Designing a minibinder against the small subunit of exodeoxyribonuclease 7

A phenylalanine stood out at this site, its aromatic ring projecting from a helix among leucine and methionine side chains. It belonged to our target, the exodeoxyribonuclease 7 small subunit from the Bacteroidota/Chlorobiota group. All the structures here were modeled, so please take each effect on binding as a prediction rather than a measurement.

The target had this sequence: MAKTKDEAPKSLEEQLKRLEEIATLLDRGDAPIDQQLQLFEEGMALAAGCRAFLEQAELKVQTLSGENSVIP

The starting binder, 75 residues long, had this one: MSDSDEDRRALEELRDRTEDAILVFLRRALRWLDRLIDKYGDADPELAELLERMARDVQEMYDEVRRALDEARDR

In silico complex, binder last:
């Protein structure tokens, strides 16, 4: 039974680790093609999520430093 | 030393690691798509077209991430 108090998305570090794993699996190409397509879709979603996380982190740093940037 | 300086430095390190990992994945995905296009494209032109559109999506993200990384380093 898994201990899960956080149902939030995986940590950034966990997402990067999975992304690296997916890259390796696609490069090897040993899985069935339908599984490879699923890995590709997962990898694209992870990449987009990681980019969104960085954008939020940058906005927080910019807000604290008082830079004049486009505010959402 | 201020907390703001430590936060900015930590963010730079995190961004570099994250964007590098994304770029590695995108390069591998492009190679994978190229192999599929090479393997199936002659026999199934509609599948080849789909795979080529997927490759364009990967290339667009690659260019965006590369550009963001270069801009951060120029600051």
């Amino acid at each position: 039974m898994a201990k899960t108090k956080d149902e939030a998305p995986k940590s950034l570090e966990e997402q990067l680790k999975r992304l690296e794993e997916i890259a390796t699996l696609l490069d090897r190409g040993d899985a069935p093609i339908d599984q490879q397509l699923q890995l590709f879709e997962e990898g694209m979603a992870l990449a987009a999520g990681c980019r969104a996380f960085l954008e939020q982190a940058e906005l927080k740093v910019q807000t604290l430093s008082g830079e004049n940037s486009v505010i959402p | 030393m201020s907390d703001s300086d430590e936060d900015r430095r930590a963010l730079e390190e995190l961004r570099d690691r994250t964007e590098d990992a994304i770029l590695v994945f995108l390069r591998r995905a492009l190679r994978w798509l190229d192999r599929l296009i090479d393997k199936y494209g002659d026999a199934d032109p509609e599948l080849a077209e789909l795979l080529e559109r997927m490759a364009r999506d990967v290339q667009e993200m690659y260019d965006e991430v590369r550009r963001a990384l270069d801009e951060a380093r120029d600051r």

That ring was target Phe40, and the binder surrounded it with Ala29, Trp32 and Leu33 from its first helix and Met54 and Val58 from its second. Binder Phe25 lay between target helices, and binder Leu11 reached target Val61 at the far end. Each variant was built on the best design so far, which I'll call the baseline.

The first variant changed methionine 54 to histidine and valine 58 to alanine. The way I saw it, the pair was a non-event for predicted binding. Both new side chains still touched target Phe40, although the short alanine no longer reached target Met44. This stretch of the second helix apparently tolerated some loss of hydrophobic surface. The baseline stayed.

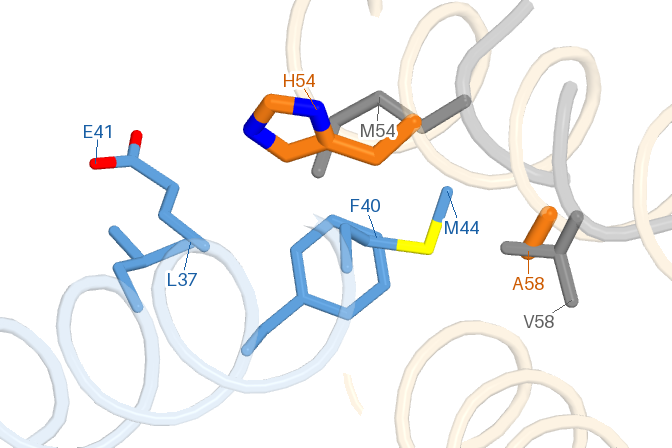
Methionine 54 to histidine and valine 58 to alanine, with old side chains gray, new ones orange, and target Leu37, Phe40, Glu41 and Met44 blue. In every panel, a dashed line is a polar contact in that particular model; some don't hold up in repeat predictions, and the text doesn't count them.

Next came phenylalanine 25 to threonine, leucine 36 to phenylalanine and methionine 54 to phenylalanine. The modeled interaction between the target and this variant suffered badly. The binder could not be placed reliably, leaving no new contacts to read. Its Phe25 had spanned target Leu19, Ile22, Ala23, Gly43 and Met44, a patch that a small, polar threonine probably could not cover, but the added rings may also have contributed.

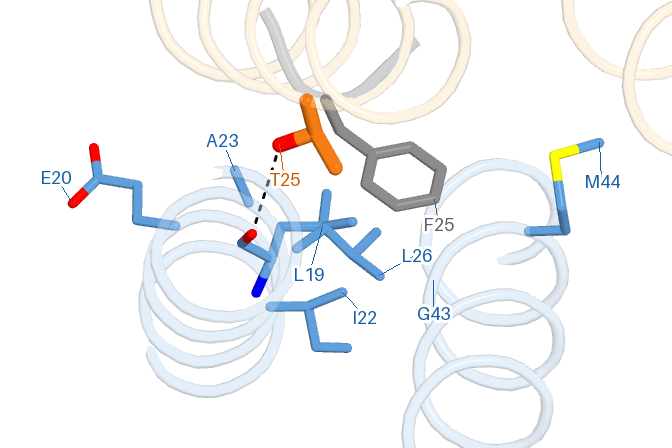
Phenylalanine 25 to threonine, among target residues including Leu19, Ile22, Ala23, Gly43 and Met44.

Engineered into the baseline, arginine 8 to proline and alanine 21 to lysine preserved predicted binding. On the first helix, Lys21 lay against target Leu16 and formed a salt bridge with target Glu20, while Pro8 gave up faint contacts with target Val61 and Ser65. Proline tends to disturb helices, so a gain and a cost may have canceled, or both may have been small. Neither replacement was kept.

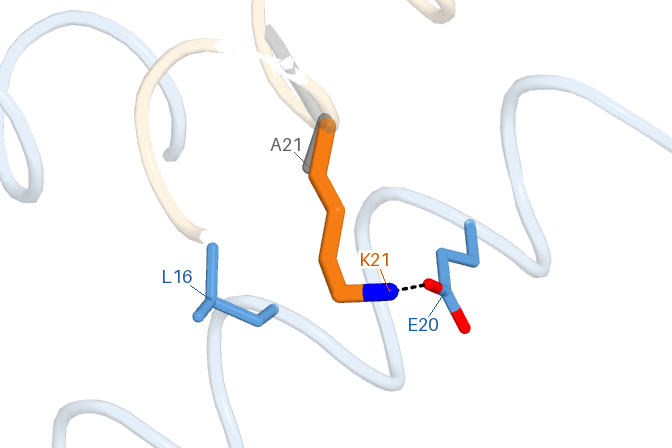
Alanine 21 to lysine, beside target Leu16 and Glu20.

Binding was then evaluated for alanine 21 to glutamate with arginine 35 to proline, which neither helped nor hurt in the prediction. The glutamate rested on target Leu16, and the proline lost the arginine's hydrogen bonds to the backbone of target Leu26 and Asp27. Binder Arg28 picked up a hydrogen bond to target Thr24, perhaps in compensation. The baseline was unchanged.

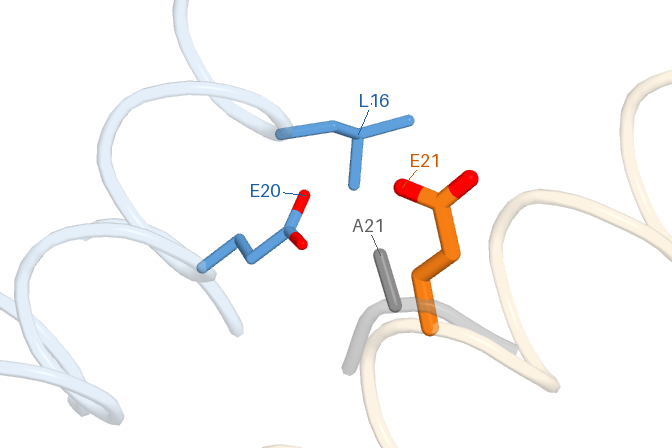
Alanine 21 to glutamate, beside target Leu16 and Glu20.

For this binder, arginine 15 to glutamine with methionine 61 to valine was predicted to be binding-neutral. Binder Gln15 stayed against target Leu54 but lost the salt bridge to target Glu58, and Val61 only grazed target Met44 and Arg51, where the methionine had sat snugly. That suggested the salt bridge was dispensable, though the pair was not adopted.

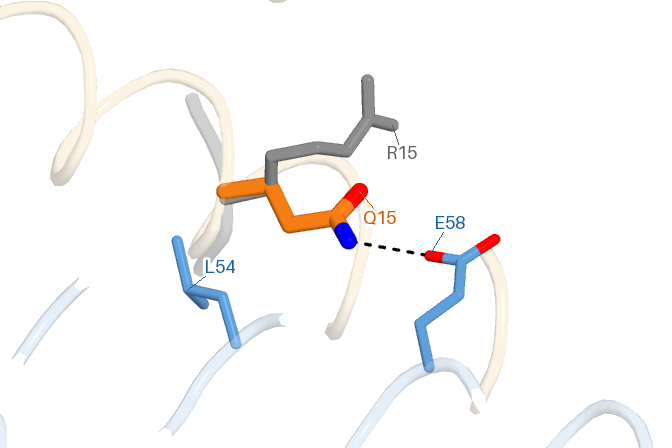
Arginine 15 to glutamine, with target Leu54 and Glu58.

Another variant combined leucine 11 to phenylalanine, valine 58 to glutamate and glutamate 64 to aspartate. As I read the prediction, it was a non-event for binding. The ring added target Leu54 and Glu58 to the leucine's partners, Ala57 and Val61. Meanwhile, binder Glu58 lost touch with target Phe40, and the shorter Asp64 lost the salt bridge to target Arg51. Gains on one helix may have offset losses on the other, and the baseline stood.

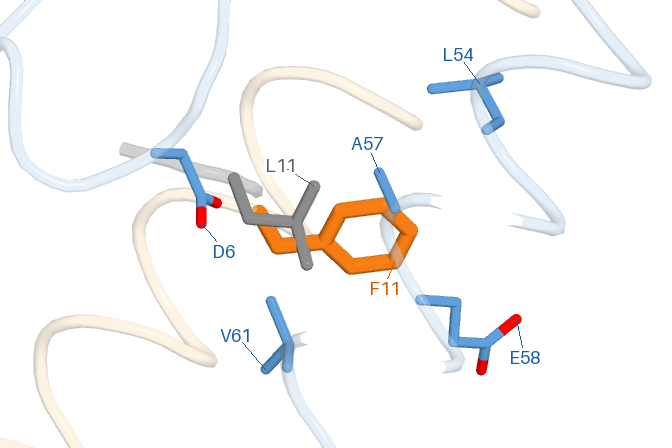
Leucine 11 to phenylalanine, near target Leu54, Ala57, Glu58 and Val61.

With threonine 18 to tryptophan and valine 58 to phenylalanine, the predicted interaction suffered severely. The tryptophan kept target Leu16 and Leu54 and added Leu12, Gln15 and Cys50, while the phenylalanine retained target Phe40 and Met44. Binder Met61 slipped off target Arg51, but the contacts alone did not explain so large a drop. Possibly the rings were too bulky for the helices to seat well.

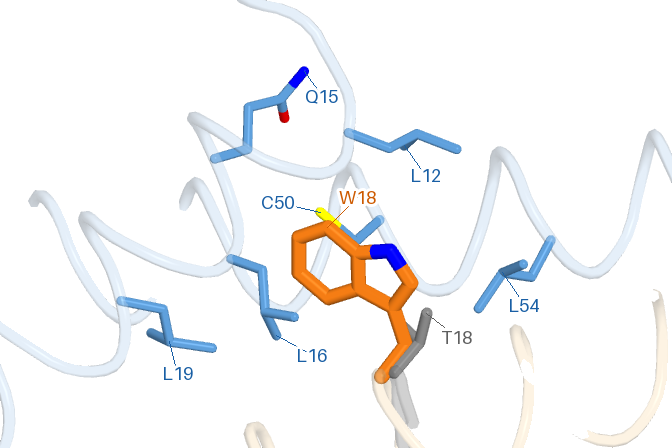
Threonine 18 to tryptophan, among target Leu12, Gln15, Leu16, Leu19, Cys50 and Leu54.

Built into the baseline, threonine 18 to aspartate, isoleucine 22 to tryptophan and tryptophan 32 to tyrosine greatly loosened predicted binding. No trustworthy arrangement of the complex emerged. Binder Trp32 had touched target Leu26, Leu37 and Phe40 and hydrogen-bonded to target Gln36. Shrinking that ring, placing a charge by target Leu16 and Leu54, and crowding target Ala47 were all plausible causes that I could not separate.

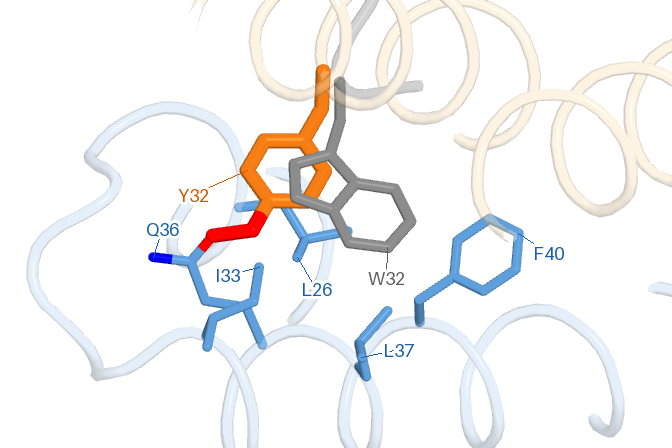
Tryptophan 32 to tyrosine, with target Leu26, Ile33, Gln36, Leu37 and Phe40.

Binding was evaluated for arginine 35 to leucine, leucine 36 to alanine and methionine 54 to isoleucine, which together were predicted to hurt it. The arginine's hydrogen bonds to the target backbone disappeared, the alanine fell short of target Ile33, and the isoleucine left target Phe40. Binder Trp32 also lost its hydrogen bond to target Gln36. Since Arg35 had been replaced before without evident cost, I suspected the thinner packing around the tryptophan.

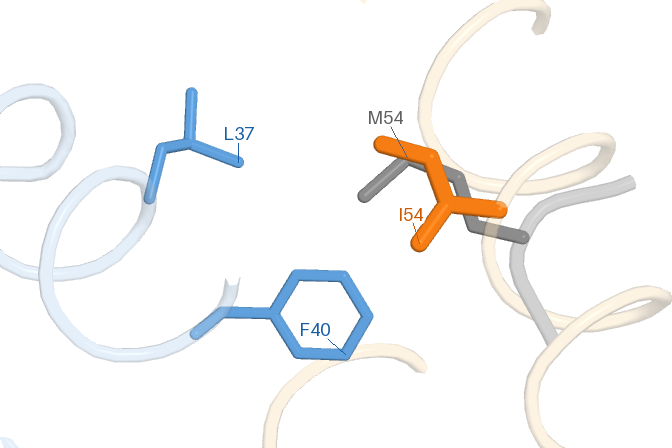
Methionine 54 to isoleucine, near target Leu37 and Phe40.

For this binder, aspartate 7 to leucine with arginine 15 to glutamine helped predicted binding. The aspartate, early in the first helix, had made no lasting contact, whereas the leucine settled on hydrophobic target Val61. The glutamine again kept target Leu54 and gave up target Glu58. Its earlier appearance in a neutral pair made the leucine the likelier contributor, though neither was tested alone. Both went into the new baseline.

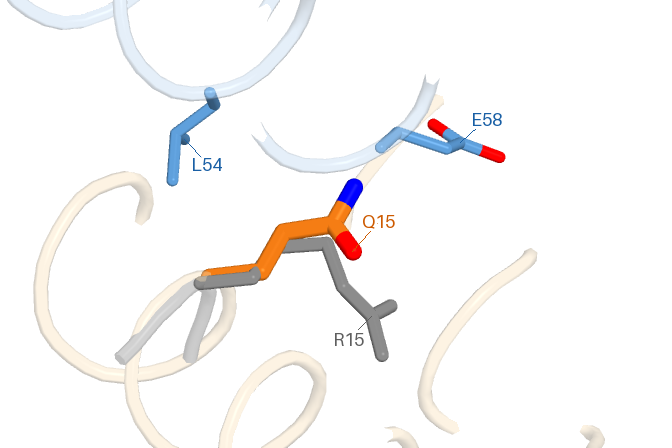
Arginine 15 to glutamine, alongside target Leu54 and Glu58.

Then came glutamate 19 to tyrosine, alanine 21 to arginine and methionine 54 to histidine. To my eye, this was a gain for modeled binding. Where the alanine had only brushed the surface, binder Arg21 lay across target Leu16 and formed salt bridges with target Glu13 and Glu20. The tyrosine and histidine kept their predecessors' partners, target Leu54 and Phe40 respectively. Arginine's broad charged tip, engaging a glutamate that lysine had missed, offered an attractive but unproven explanation. All three replacements were carried forward.

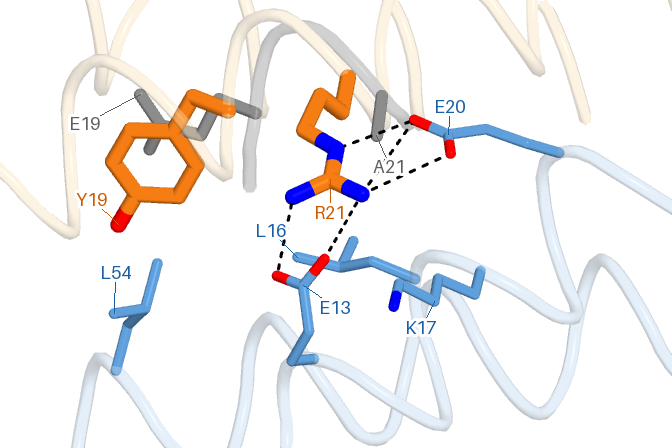
Alanine 21 to arginine and glutamate 19 to tyrosine, with target Glu13, Leu16, Lys17, Glu20 and Leu54.

On that new baseline, isoleucine 22 to leucine with alanine 68 to leucine left the computed interaction essentially unaffected. Binder Leu22 sat more closely on target Ala47 and Cys50, and Leu68 reached target Arg51. However, binder Glu64 and Val65 both let go of that arginine, so this looked like an exchange of contacts, and it was not kept.

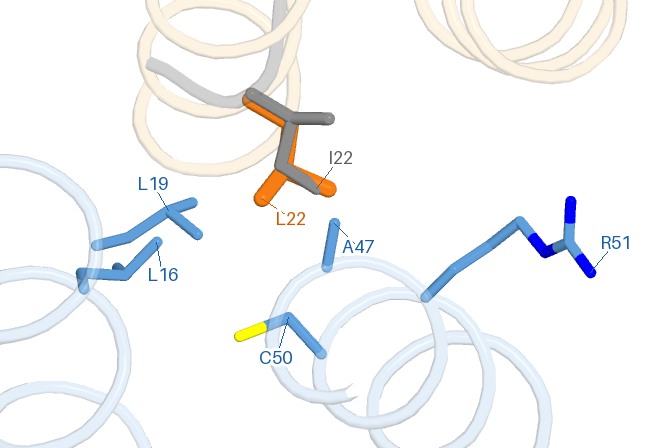
Isoleucine 22 to leucine, among target Leu16, Leu19, Ala47, Cys50 and Arg51.

Introduced into the baseline, aspartate 3 to methionine and arginine 75 to glutamine preserved the expected binding. These positions lay at opposite ends of the binder, and neither engaged the target consistently before or after, which probably explained the indifference. The baseline remained as it was.

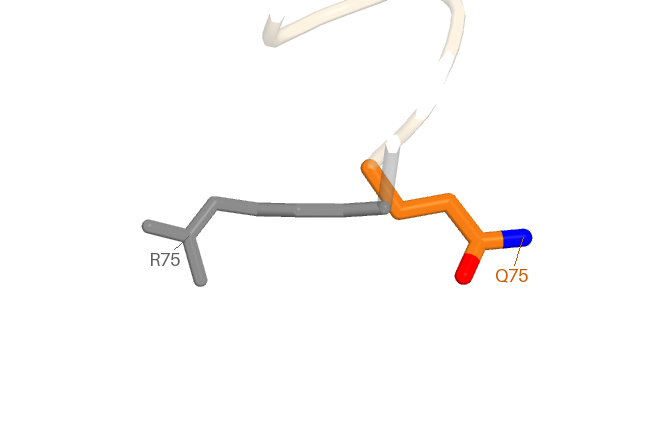
Arginine 75 to glutamine, with no target residue near enough to be shown.

Binding was evaluated for leucine 51 to threonine with valine 65 to phenylalanine, which hurt it in the model. On the second helix, the threonine lost a glancing contact with target Leu37, while the phenylalanine stayed on target Arg51. Elsewhere, binder Leu26 came off target Met44 and binder Met61 off target Ala48. Threonine is more polar and less comfortable in a helix than leucine, so it may have unsettled the binder's own packing.

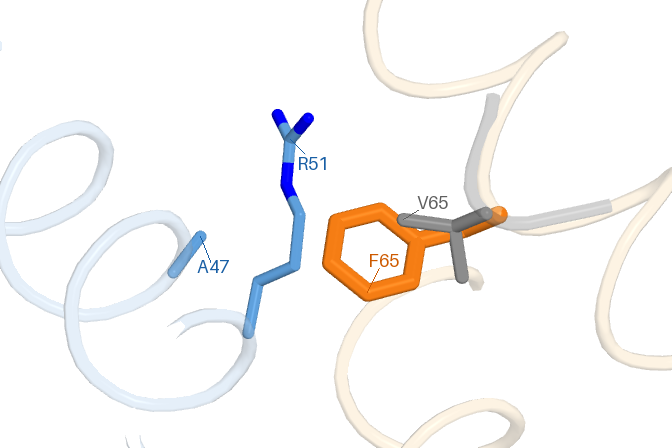
Valine 65 to phenylalanine, beside target Ala47 and Arg51.

For this binder, arginine 8 to glutamine with valine 58 to methionine hindered predicted binding. In the current baseline, Arg8 leaned on target Val61 and hydrogen-bonded to target Ser65, whereas the glutamine merely skimmed that valine. The methionine kept target Phe40 and Met44. Either the shorter reach at position 8, now better engaged than at the start, or a poorer fit at 58 could have been responsible.

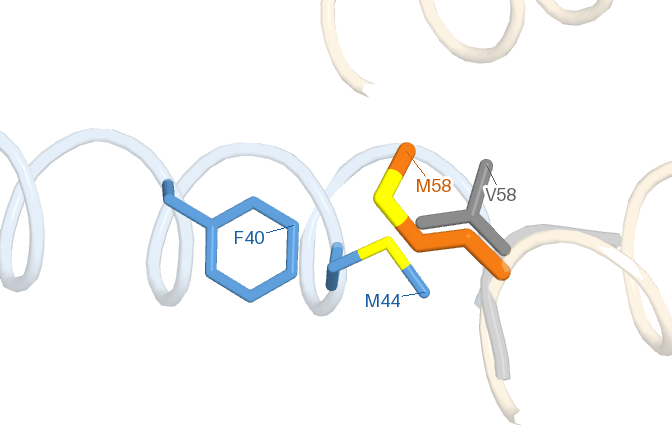
Valine 58 to methionine, with target Phe40 and Met44.

The next variant carried aspartate 16 to isoleucine, isoleucine 22 to leucine and valine 65 to phenylalanine. The way I saw it, predicted binding hardly moved. Binder Ile16 found no steady partner, Leu22 firmed up light contacts with target Leu16, Ala47 and Cys50, and Phe65 reached target Ala47 as well as Arg51. The extra packing brought no evident reward, and the baseline stayed.

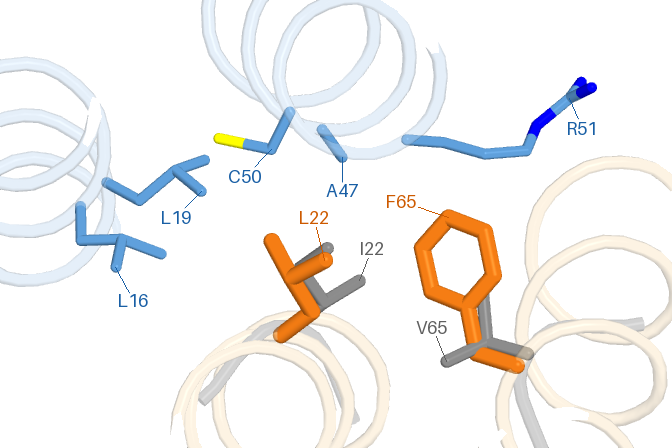
Isoleucine 22 to leucine and valine 65 to phenylalanine, with target Leu16, Leu19, Ala47, Cys50 and Arg51.

With isoleucine 22 to leucine, leucine 36 to threonine and valine 65 to phenylalanine, the modeled interaction was largely unaffected. Binder Leu22 and Phe65 repeated the contacts I just described, while Thr36 kept only a light touch on target Ile33. A full-sized hydrophobic side chain at that edge seemed optional in this setting. Nothing was carried forward.

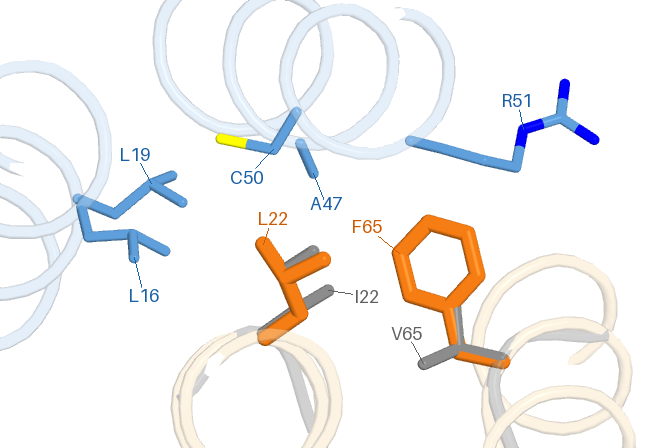
Isoleucine 22 to leucine and valine 65 to phenylalanine, near target Leu16, Leu19, Ala47, Cys50 and Arg51.

Engineered into the baseline by themselves, isoleucine 22 to leucine and valine 65 to phenylalanine preserved predicted binding. They again met at target Ala47, and again were not kept. The comparison implied that binder Ile16 and Thr36 had each mattered little. It also pointed toward binder Thr51 in the earlier loss involving Phe65, unless Leu22 was compensating for the ring here.

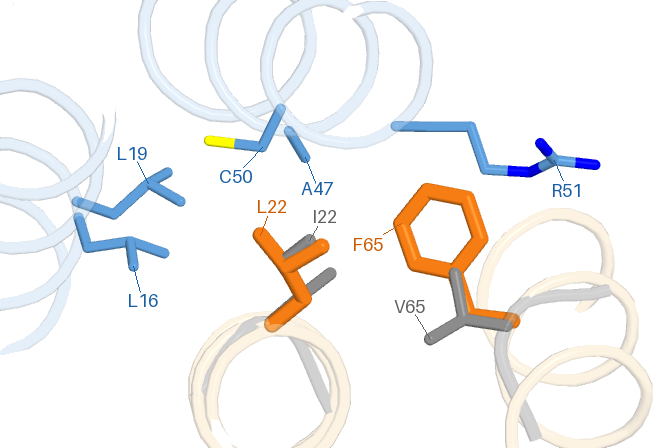
Isoleucine 22 to leucine and valine 65 to phenylalanine, among target Leu16, Leu19, Ala47, Cys50 and Arg51.

Binding was evaluated for leucine 30 to lysine with alanine 68 to leucine, which was predicted neither to help nor to hurt. Position 30 stayed out of the interface. Binder Leu68 gained target Arg51, but binder Glu64 came close to target Glu55, and repulsion between those acids may have offset any benefit. The baseline held.

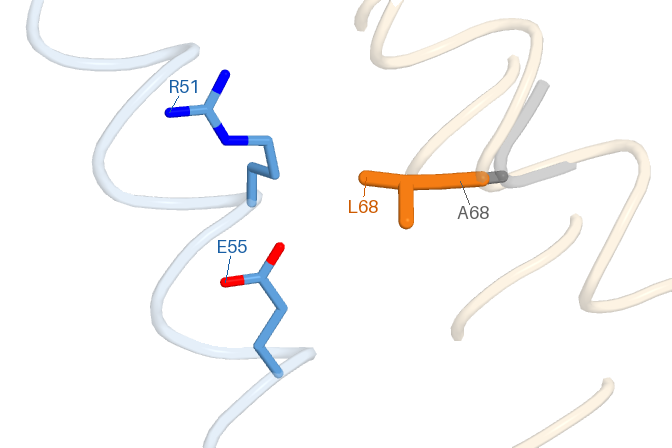
Alanine 68 to leucine, near target Arg51 and Glu55.

The best design overall therefore carried aspartate 7 to leucine, arginine 15 to glutamine, glutamate 19 to tyrosine, alanine 21 to arginine and methionine 54 to histidine. It was predicted to bind better than the starting binder, and its interface was modeled with confidence.

Its sequence was: MSDSDELRRALEELQDRTYDRILVFLRRALRWLDRLIDKYGDADPELAELLERHARDVQEMYDEVRRALDEARDR

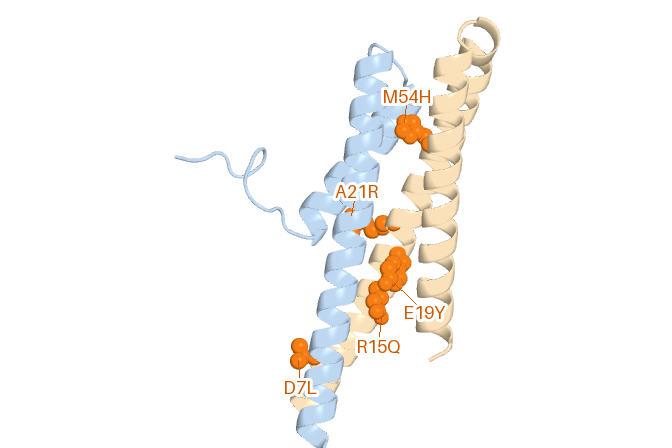
The whole final complex, with the target pale blue, the binder pale orange and the side chains that differ from the start as orange spheres.

So what did this target want from a binder? The predictions favored a long hydrophobic face built around binder Phe25, on target Leu19, Ala23 and Gly43, and binder Trp32, on target Phe40 with a hydrogen bond to target Gln36. They also favored keeping small, uncharged Thr18 against target Leu16 and Leu54. Every variant that replaced one of these three binder residues fared far worse, although always with other replacements present. Binder Ala29, Leu33, His54 and Val58 completed the enclosure of target Phe40.

The predicted gains came in combinations that included a leucine at binder position 7, covering target Val61, and an arginine at 21, pairing with target Glu13 and Glu20. Glutamine at 15, tyrosine at 19 and histidine at 54 accompanied them and may have shared the credit. Salt bridges to target Glu58 and Arg51 appeared negotiable, and extra packing from binder positions 22, 65 and 68 brought no clear benefit.

With the same caution about combined replacements, the predictions favored retaining binder Arg8 and Leu51, and avoiding great bulk or negative charge at 18, tryptophan at 22, phenylalanine or methionine at 58, and the simultaneous loss of contacts from 35, 36 and 54.